Interviewer: The target is an ankyrin repeat protein from the hookworm Ancylostoma, perhaps one domain of it. Its sequence: MVDQQDNNQETPMHLVCHNGYMEAVSLLHEFGARLDILDEEERVSLHRAASEGQTAVVRQLVKWDKRLMVHKDEHGNTPLHLAAEYGKGLCYE
The parent sequence at the outset is an antibody Fv, a VH paired with a VL: VH: EVQLQQSGAELVRAGSSVKMSCKASGYTSNKHFMNWVKQRPGQGLEWIGYIRFKRGRAKYNEKFKGKTTLTVDKSSSTAYMQLRSLTSEDSAVYFCAREEMILLLYFMVYWGQGTTLTVSS VL: DIQMTQTTSSLSASLGDRVTISCRASQDIYDAINWYQQKPDGTVKLLIYYADYLLSGVPSRFSGSGSGTDYSLTISNLEQEDIATYFCQQFGSPPETFGGGTKLEIK

The two are predicted to dock like this:
């Protein structure tokens, strides 16, 4: 299943967003991968991309669903919080 | 029928500390975020921070770090805010506001009645 | 921090009027804006979330609109119970910030 969760409740989209694999991100989205599934930390895939400074992935996910930039994870962090913390060494949009 | 009952008005001396409470009733969960908001007369509203009951983890507006401490007691569904080193600038009404998740986003749907703090010199 | 500006601090209108309250953000907030009503007794209620969604139980005469940096709350068919101060609030960039409020009075 395109959205099958592992033992940490991560989908394939969480993993490829975390690692910045843009081609895989685009392919999974083409096959209907959801952007709103929560992992065990209550994070959407956008949190994973933002926390790792995957700027190209972040831009693409925001183009698909910008609302997710303000979803709060288990710790109260949004992808925007995580991007800002990481972006003290990298640019983000 | 979620209700937030805040503790009563406080009159305290400058330099001291105060701790106020916000008790939730009705449908409660340890997954909810409780926000605190300051309102000085004529100055509108300022967001102080929020705390989640589940782990007692708080996130603060930078302006209020050092001034405030947010805590929770899960067993009583009560959130607390402590303000320290009080000055006249801390005289305000303080609201608690519990978030509700709508479409994966959190919004301050439920508000307490406010606690008035007066700091005297 | 994002500044939220409500340039009209006080507004008078007649019962039955259509009233629009404006709010401007210092930068794009991508529709991440809420509207609150504070009654004279201090009671605060959420009316509109995420620019234009009406909270359940709020009368349909309230509506939100706007995009980018410019947003509005509209009250159609003004009623006596609408006497209140109205605040916008952005949540697009931390920390969340509020506008200064617009006090609505009935003539």
């Amino acid at each position: 299943m395109v959205d099958q969760q592992d033992n940490n409740q991560e989908t394939p989209m969480h993993l490829v967003c975390h690692n910045g694999y843009m081609e895989a991100v685009s392919l999974l989205h083409e096959f209907g991968a959801r952007l709103d599934i929560l992992d065990e930390e209550e994070r959407v895939s956008l949190h994973r991309a933002a926390s790792e400074g995957q700027t190209a992935v972040v831009r693409q996910l925001v183009k698909w669903d910008k609302r997710l930039m303000v979803h709060k994870d288990e710790h109260g962090n949004t992808p925007l919080h995580l991007a800002a913390e990481y972006g003290k060494g990298l640019c983000y949009e | 029928e979620v209700q937030l009952q805040q503790s009563g008005a406080e009159l305290v001396r400058a330099g001291s500390s105060v701790k106020m409470s916000c008790k939730a009733s009705g449908y409660t969960s340890n997954k909810h975020f409780m926000n605190w908001v300051k309102q000085r007369p004529g100055q509108g509203l300022e967001w102080i921070g929020y705390i989640r009951f589940k782990r007692g983890r708080a996130k603060y507006n930078e302006k209020f770090k050092g001034k405030t401490t947010l805590t929770v007691d899960k067993s009583s569904s009560t959130a607390y805010m402590q303000l320290r080193s009080l000055t006249s600038e801390d005289s305000a009404v303080y609201f608690c506001a519990r978030e509700e998740m709508i479409l994966l986003l959190y919004f301050m749907v439920y508000w307490g009645q406010g606690t008035t703090l007066t700091v005297s010199s | 921090d994002i500044q939220m500006t409500q340039t009209t601090s006080s507004l008078s209108a007649s019962l039955g009027d259509r009233v629009t309250i404006s709010c401007r953000a210092s930068q794009d907030i991508y529709d991440a804006i809420n509207w609150y009503q504070q009654k004279p007794d201090g009671t605060v209620k959420l009316l509109i979330y995420y620019a234009d969604y009406l909270l359940s139980g709020v009368p349909s005469r309230f509506s939100g609109s706007g995009s980018g940096t410019d947003y509005s709350l509209t009250i159609s068919n003004l009623e006596q119970e609408d006497i209140a101060t109205y605040f916008c609030q952005q949540f697009g960039s931390p920390p969340e910030t509020f506008g200064g409020g617009t006090k609505l009075e009935i003539k």
What kind of protein is this, and where does the binder sit?

Designer: Ankyrin repeats are stacked helical units that often serve as protein-binding surfaces. The site here combines helix residues, 66 to 70 plus Leu80 and His81, with loop residues between Asp36 and Val44 and from His71 to Gly76. It is a mixed surface: acids such as Glu42 and Glu74, bases such as Lys66, Arg67 and Lys72, and greasy patches around Val70 and Leu80. Residues are numbered straight along each chain. Nothing here is measured: the structures are models, and the effects on binding are predictions scored from those modelled interfaces.

Interviewer: Take a variant with L104Y in CDR-H3 of VH, plus Y50R in CDR-L2 and S93G in CDR-L3 of VL. Is the interaction with the target likely to be reinforced?

Designer: In the parent sequence, VH Leu104 nestles against target Asp36, Leu38 and His71, and its own backbone hydrogen-bonds to His71. VL Tyr50 lies on Arg67, and VL Ser93 only grazes Leu80. The prediction is no: the interaction is likely undermined, and badly. The models give no dependable placement for the variant, so new contacts can't be read. One plausible factor is that Y50R sets a positive charge against Arg67, but the three replacements aren't separated. The parent sequence stays.

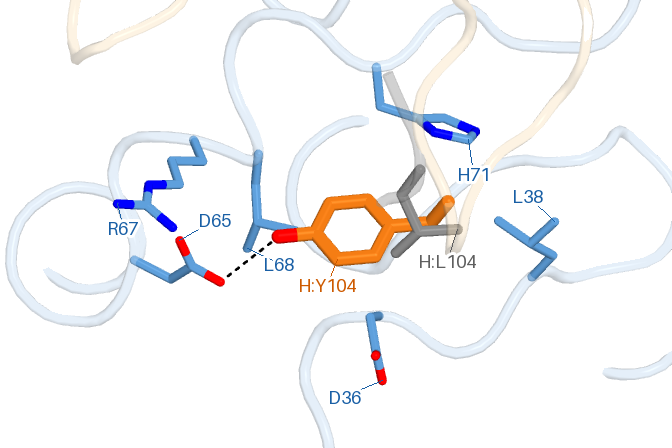
Close-up of VH L104Y, with the old side chain gray, the new one orange and target residues including Asp36, Leu38 and His71 blue. Each close-up shows one of several predicted models, with close polar atoms joined by dashes; the text goes by what most predictions agree on, which may be fewer bonds.

Interviewer: I wonder if you could help me understand the effect of F107A, in CDR-H3 of VH, on how well the binder recognises the target.

Designer: Phe107 has no steady contact with the target. Even so, recognition is predicted to improve, so F107A joins the parent sequence. Ala107 doesn't touch the target either. Around it, the side chain of VH Tyr50 gains a hydrogen bond to the backbone of His75, VL Tyr30 reaches Leu80 and VL Ala32 reaches Val70, while some contacts with Lys72, His75 and Val70 are lost. Relief of crowding within the binder is possible, but the contacts don't settle the cause.

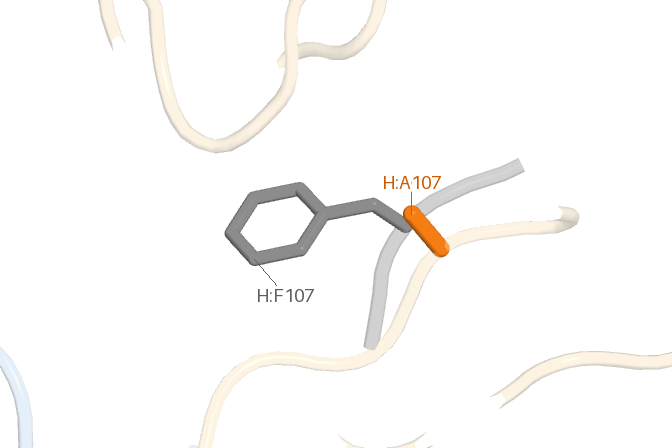
Close-up of VH F107A, with no target residue close enough to be drawn.

Interviewer: In a hypothetical where the parent sequence, now with Ala107, acquires D31E in CDR-L1 of VL, which direction would binding move?

Designer: Asp31 forms a salt bridge with target Lys66. Probably nowhere; predicted binding stays flat, and the replacement isn't adopted. Glu31 keeps the same salt bridge, presumably because it carries the same negative charge on a slightly longer side chain. VH Lys59 loses a hydrogen bond to Asn77, with no visible cost.

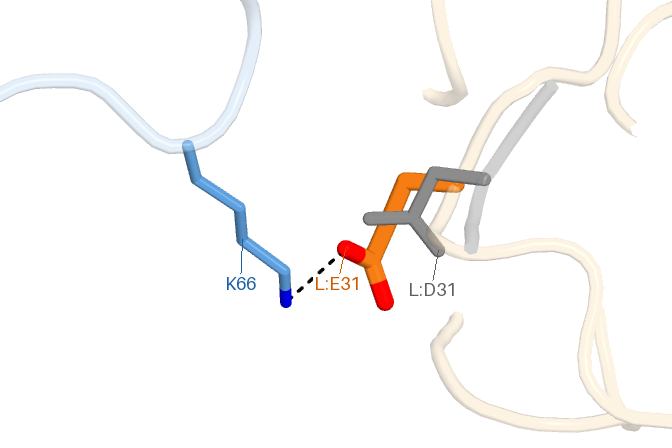
Close-up of VL D31E beside target Lys66.

Interviewer: How is the thermodynamic favourability of binding affected by G92V, in CDR-L3 of VL?

Designer: Gly92 has no side chain to offer and merely brushes Thr78 and Leu80. Favourability is predicted to go up, and G92V is carried forward. Val92 now rests against Leu80, and its backbone hydrogen-bonds to Thr78. The likely reason is that a small greasy side chain suits a greasy neighbour. VH Lys31 also picks up contacts with Leu38 and Glu42.

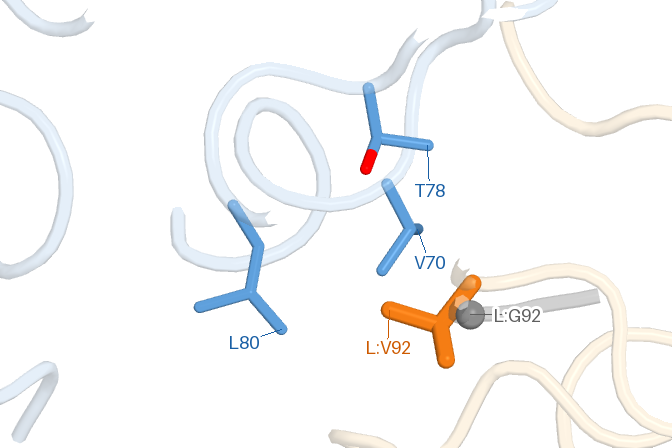
Close-up of VL G92V near target residues Val70, Thr78 and Leu80.

Interviewer: I'm curious whether Y30F, in CDR-L1 of VL, is predicted to hold the target more firmly than the parent sequence does.

Designer: Tyr30 lies over Met69 and Leu80. The prediction is no, just as firmly, so the parent sequence is unchanged. Phe30 stays on Leu80 but loses its contact with Met69. The hydroxyl, the only difference between the two side chains, seems to matter little here.

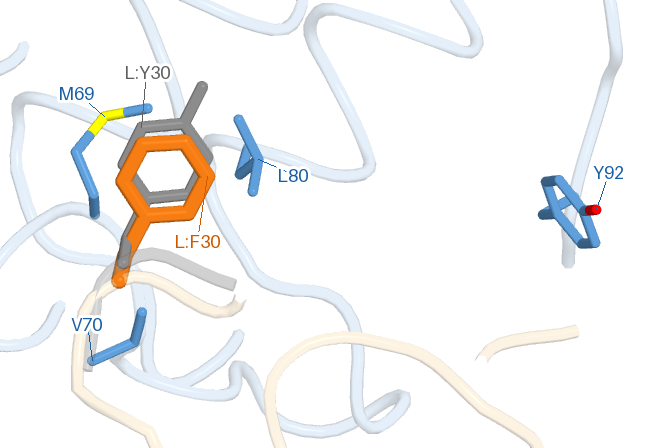
Close-up of VL Y30F near target residues Met69 and Leu80.

Interviewer: If we introduced Y50R and R55Y in CDR-H2 of VH, together with V92N in CDR-L3 of VL, should we expect the binder to improve?

Designer: The side chain of VH Tyr50 hydrogen-bonds to the backbone of His75, VH Arg55 forms a salt bridge with Glu74, and VL Val92 covers Leu80. No, the models expect a steep decline, and none of the three is kept. The variant has no trustworthy modelled pose to inspect. Tyrosine can't replace arginine's charge opposite Glu74, which may contribute, though the blame can't be divided.

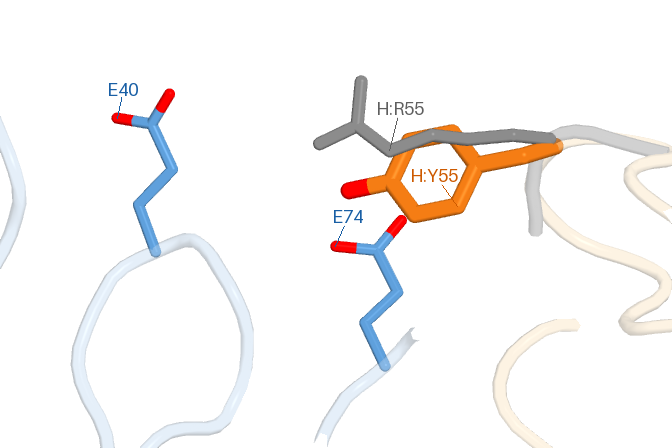
Close-up of VH R55Y near target residues Glu40 and Glu74, with the variant laid onto the earlier design's pose.

Interviewer: Is the interaction with the target likely to be reinforced by E96Y, in CDR-L3 of VL?

Designer: Glu96 forms a salt bridge with Lys72. No, the interaction is likely undermined, by a large predicted margin, and Glu96 stays. Tyr96 has only a glancing contact with Lys72. The simplest inference is that an uncharged side chain can't replace the salt bridge. VH Lys31 also loses Leu38 and Glu42, and VH Tyr50 its hydrogen bond to His75.

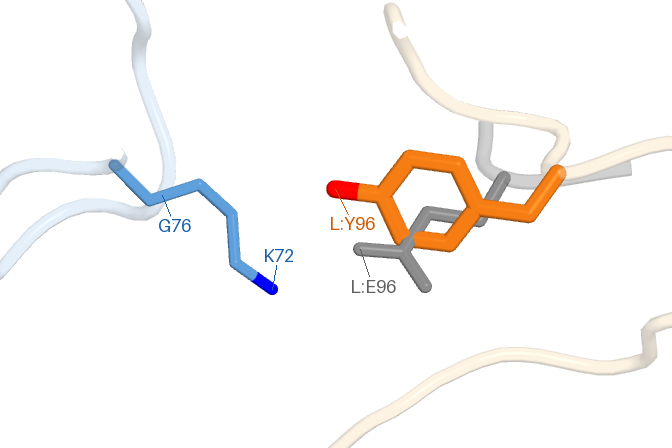
Close-up of VL E96Y near target residues Lys72 and Gly76.

Interviewer: Help me understand the effect on recognition of R55H in CDR-H2 and Y106E in CDR-H3 of VH, combined with Y50E in CDR-L2 of VL.

Designer: Arg55 pairs with Glu74, VH Tyr106 lies against Lys72, and VL Tyr50 covers Arg67 and Val70. Recognition is predicted to suffer severely, so the parent sequence stands. No reliable arrangement emerges for the variant. Losing two aromatic surfaces at once may be part of it, but this variant can't say which replacement does the harm.

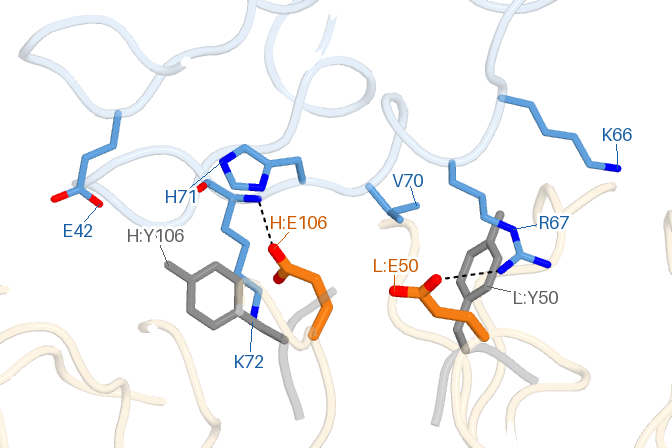
Close-up of VH Y106E and VL Y50E near target residues including Arg67, Val70 and Lys72.

Interviewer: Suppose the parent sequence acquires I33L, in CDR-L1 of VL. Which direction would binding move?

Designer: Ile33 makes no lasting contact with the target. Probably nowhere; the prediction is flat, and the replacement is left out. Leu33 doesn't touch the target either. That fits a swap between two greasy side chains of equal size away from the contact surface.

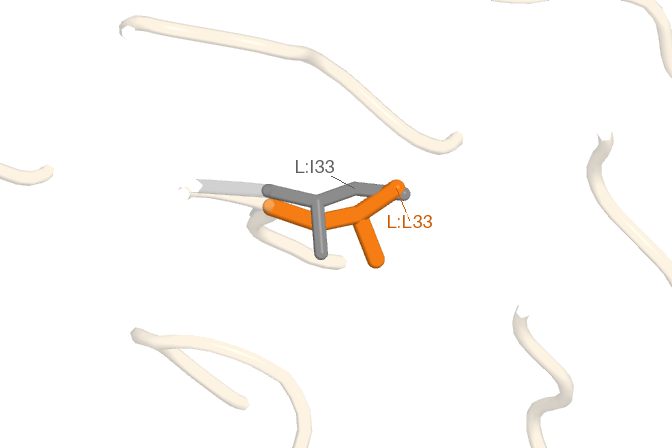
Close-up of VL I33L, with no target residue close enough to be drawn.

Interviewer: How is the favourability of binding affected by Y50A and R55K in CDR-H2 of VH, with F91R in CDR-L3 of VL?

Designer: VH Tyr50 holds the backbone of His75 through its side chain, VH Arg55 pairs with Glu74, and VL Phe91 sits on Val70. Favourability is predicted to go down, and far, so nothing is adopted. Again the modelled variant offers no contacts worth reading. Lysine keeps the positive charge at 55, so suspicion leans towards the lost tyrosine, or the charge brought to greasy Val70, without proof of either.

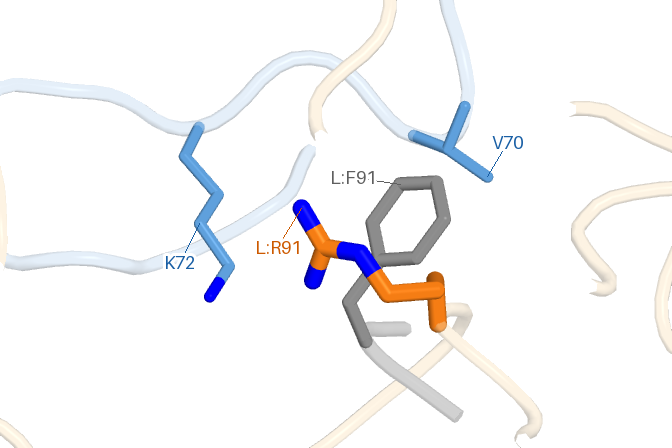
Close-up of VL F91R near target residues Val70 and Lys72.

Interviewer: Would F53P in CDR-H2 and L103N in CDR-H3 of VH, with P94Y in CDR-L3 of VL, be predicted to give a firmer hold on the target than the parent sequence has?

Designer: Phe53 has no steady contact, Leu103 just skims Arg67, and VL Pro94 rests on His81. Yes, a firmer hold, according to the predictions, and all three join the parent sequence. Tyr94 still covers His81, and now also touches Gly76 and hydrogen-bonds to its backbone. Pro53 and Asn103 gain nothing visible. Tyr94's larger, polar-tipped ring is therefore the likeliest contributor, though the three arrive together. Nearby, the backbone hydrogen bond of VL Val92 shifts from Thr78 to His81.

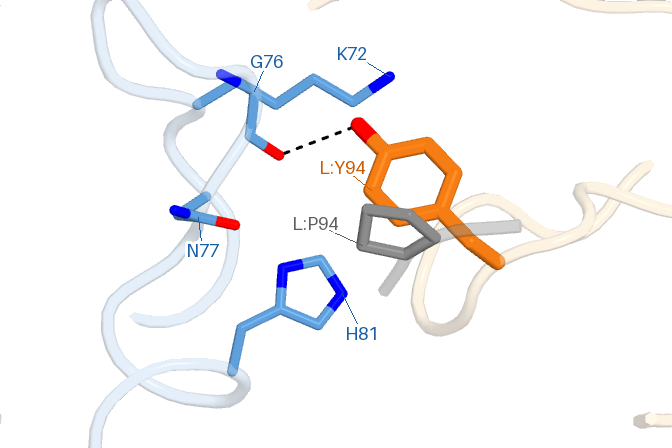
Close-up of VL P94Y near target residues Gly76 and His81.

Interviewer: If we introduced R52N, in CDR-H2 of VH, should we expect improvement?

Designer: Arg52 forms a salt bridge with Glu42, hydrogen-bonds to the backbone of Glu74 and packs against that residue. No, expect a sharp decline, on the predictions; Arg52 stays. Asn52 keeps only the hydrogen bond. Being shorter and uncharged, it probably can't make up for the lost salt bridge.

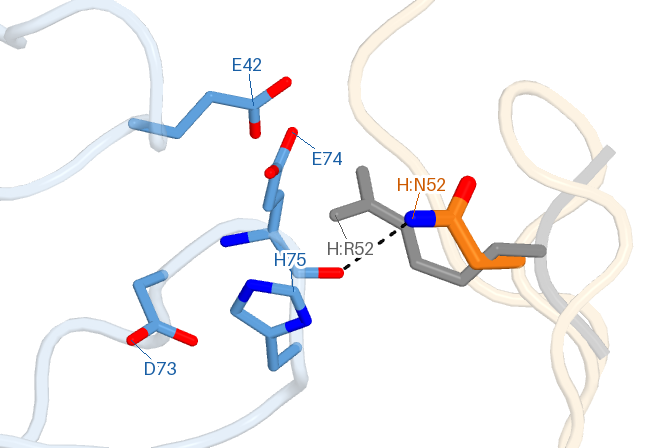
Close-up of VH R52N near target residues Glu42 and Glu74.

Interviewer: Is the interaction likely to be reinforced by Y50E, in CDR-L2 of VL, on its own?

Designer: Tyr50 spreads over Arg67 and Val70. No, likely undermined, and the predicted loss is large, so Tyr50 remains. Glu50 hardly meets either residue. A negative charge near Arg67 might look attractive, yet it apparently doesn't compensate for the lost aromatic surface.

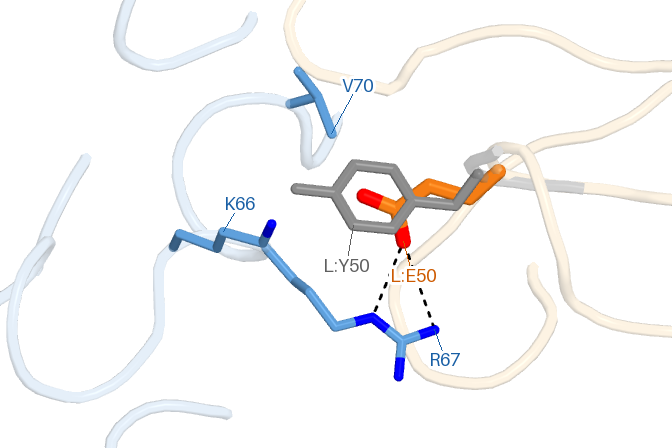
Close-up of VL Y50E near target residues Lys66, Arg67 and Val70.

Interviewer: What happens to recognition with R57N in CDR-H2 and N103L in CDR-H3 of VH, plus Y30F in CDR-L1 of VL?

Designer: Arg57 hydrogen-bonds to His75, Asn103 skims Arg67, and VL Tyr30 covers Met69 and Leu80. Recognition is predicted to suffer, plainly though not drastically, and the parent sequence holds. Asn57 makes only faint contact with Glu74 and His75, Leu103 has none that lasts, and Phe30 keeps Leu80 alone. Y30F is predicted to be neutral by itself in an earlier parent sequence, so the lost Arg57 hydrogen bond is a reasonable suspect, but not an isolated one.

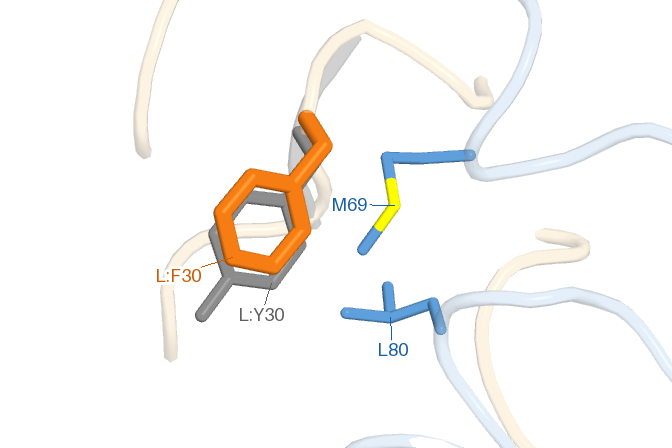
Close-up of VL Y30F near target residues Met69 and Leu80, from the variant that also carries VH R57N and N103L.

Interviewer: And if the parent sequence acquires R52F in CDR-H2 and L104Y in CDR-H3 of VH, with Y50N in CDR-L2 of VL?

Designer: Arg52 serves Glu42 and Glu74, Leu104 fits against Asp36, Val44 and His71, and VL Tyr50 covers Arg67 and Val70. Downward, most likely, and a long way; the parent sequence is kept. No dependable pose shows what the new side chains do. Losing Arg52's charge probably contributes, as R52N alone is also predicted to be costly, but the shares remain unknown.

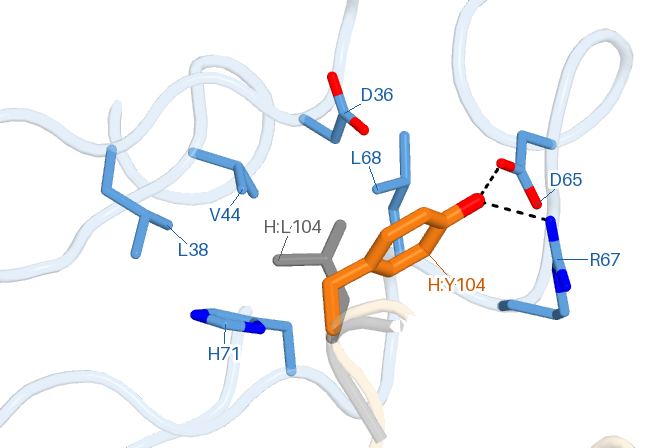
Close-up of VH L104Y near target residues including Asp36, Val44 and His71.

Interviewer: Which sequence stands best overall?

Designer: The one carrying F53P, L103N and F107A in VH, and G92V and P94Y in VL. It is predicted to bind far better than the starting design, though whether it really binds is unknown. Its sequence: VH: EVQLQQSGAELVRAGSSVKMSCKASGYTSNKHFMNWVKQRPGQGLEWIGYIRPKRGRAKYNEKFKGKTTLTVDKSSSTAYMQLRSLTSEDSAVYFCAREEMINLLYAMVYWGQGTTLTVSS VL: DIQMTQTTSSLSASLGDRVTISCRASQDIYDAINWYQQKPDGTVKLLIYYADYLLSGVPSRFSGSGSGTDYSLTISNLEQEDIATYFCQQFVSYPETFGGGTKLEIK

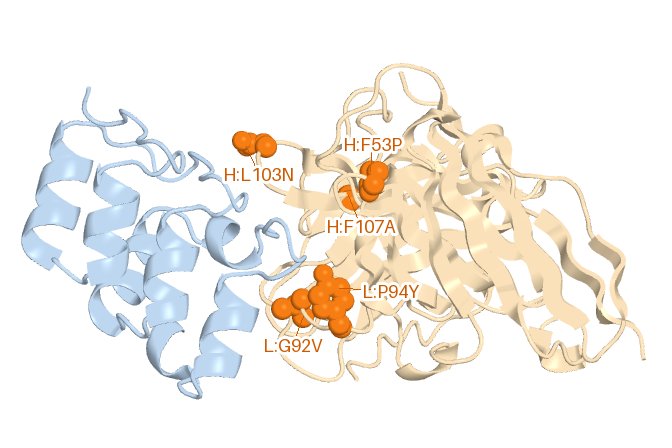
The whole final complex, target pale blue and binder pale orange, with the side chains that differ from the start as orange spheres.

Interviewer: So what does this target want from a binder?

Designer: The predictions favor matching its charges and covering its greasy patches. Opposite Glu42 and Glu74, keep a long positive side chain at VH 52; Arg55 looks similar, but is only ever replaced alongside others. Opposite Lys72, keep the acid at VL 96. Opposite Lys66, either acid serves at VL 31.

Over Arg67 and Val70, VL 50 wants an aromatic ring: glutamate is predicted to fail alone, while arginine and asparagine appear only in failing groups. Val92 in VL suits Leu80, and a tyrosine at VL 94 looks good beside Gly76 and His81, though it arrives with two other replacements. Leucine at VH 104 and phenylalanine at VL 91 are sensible to keep, on evidence that is just as mixed.

There is freedom at VL 30, where the hydroxyl seems dispensable, and at VL 33, which accepts leucine. Alanine at VH 107 is predicted to help, for reasons the contacts don't show. Above all, avoid stripping the charge from VH Arg52 or VL Glu96, or the ring from VL Tyr50.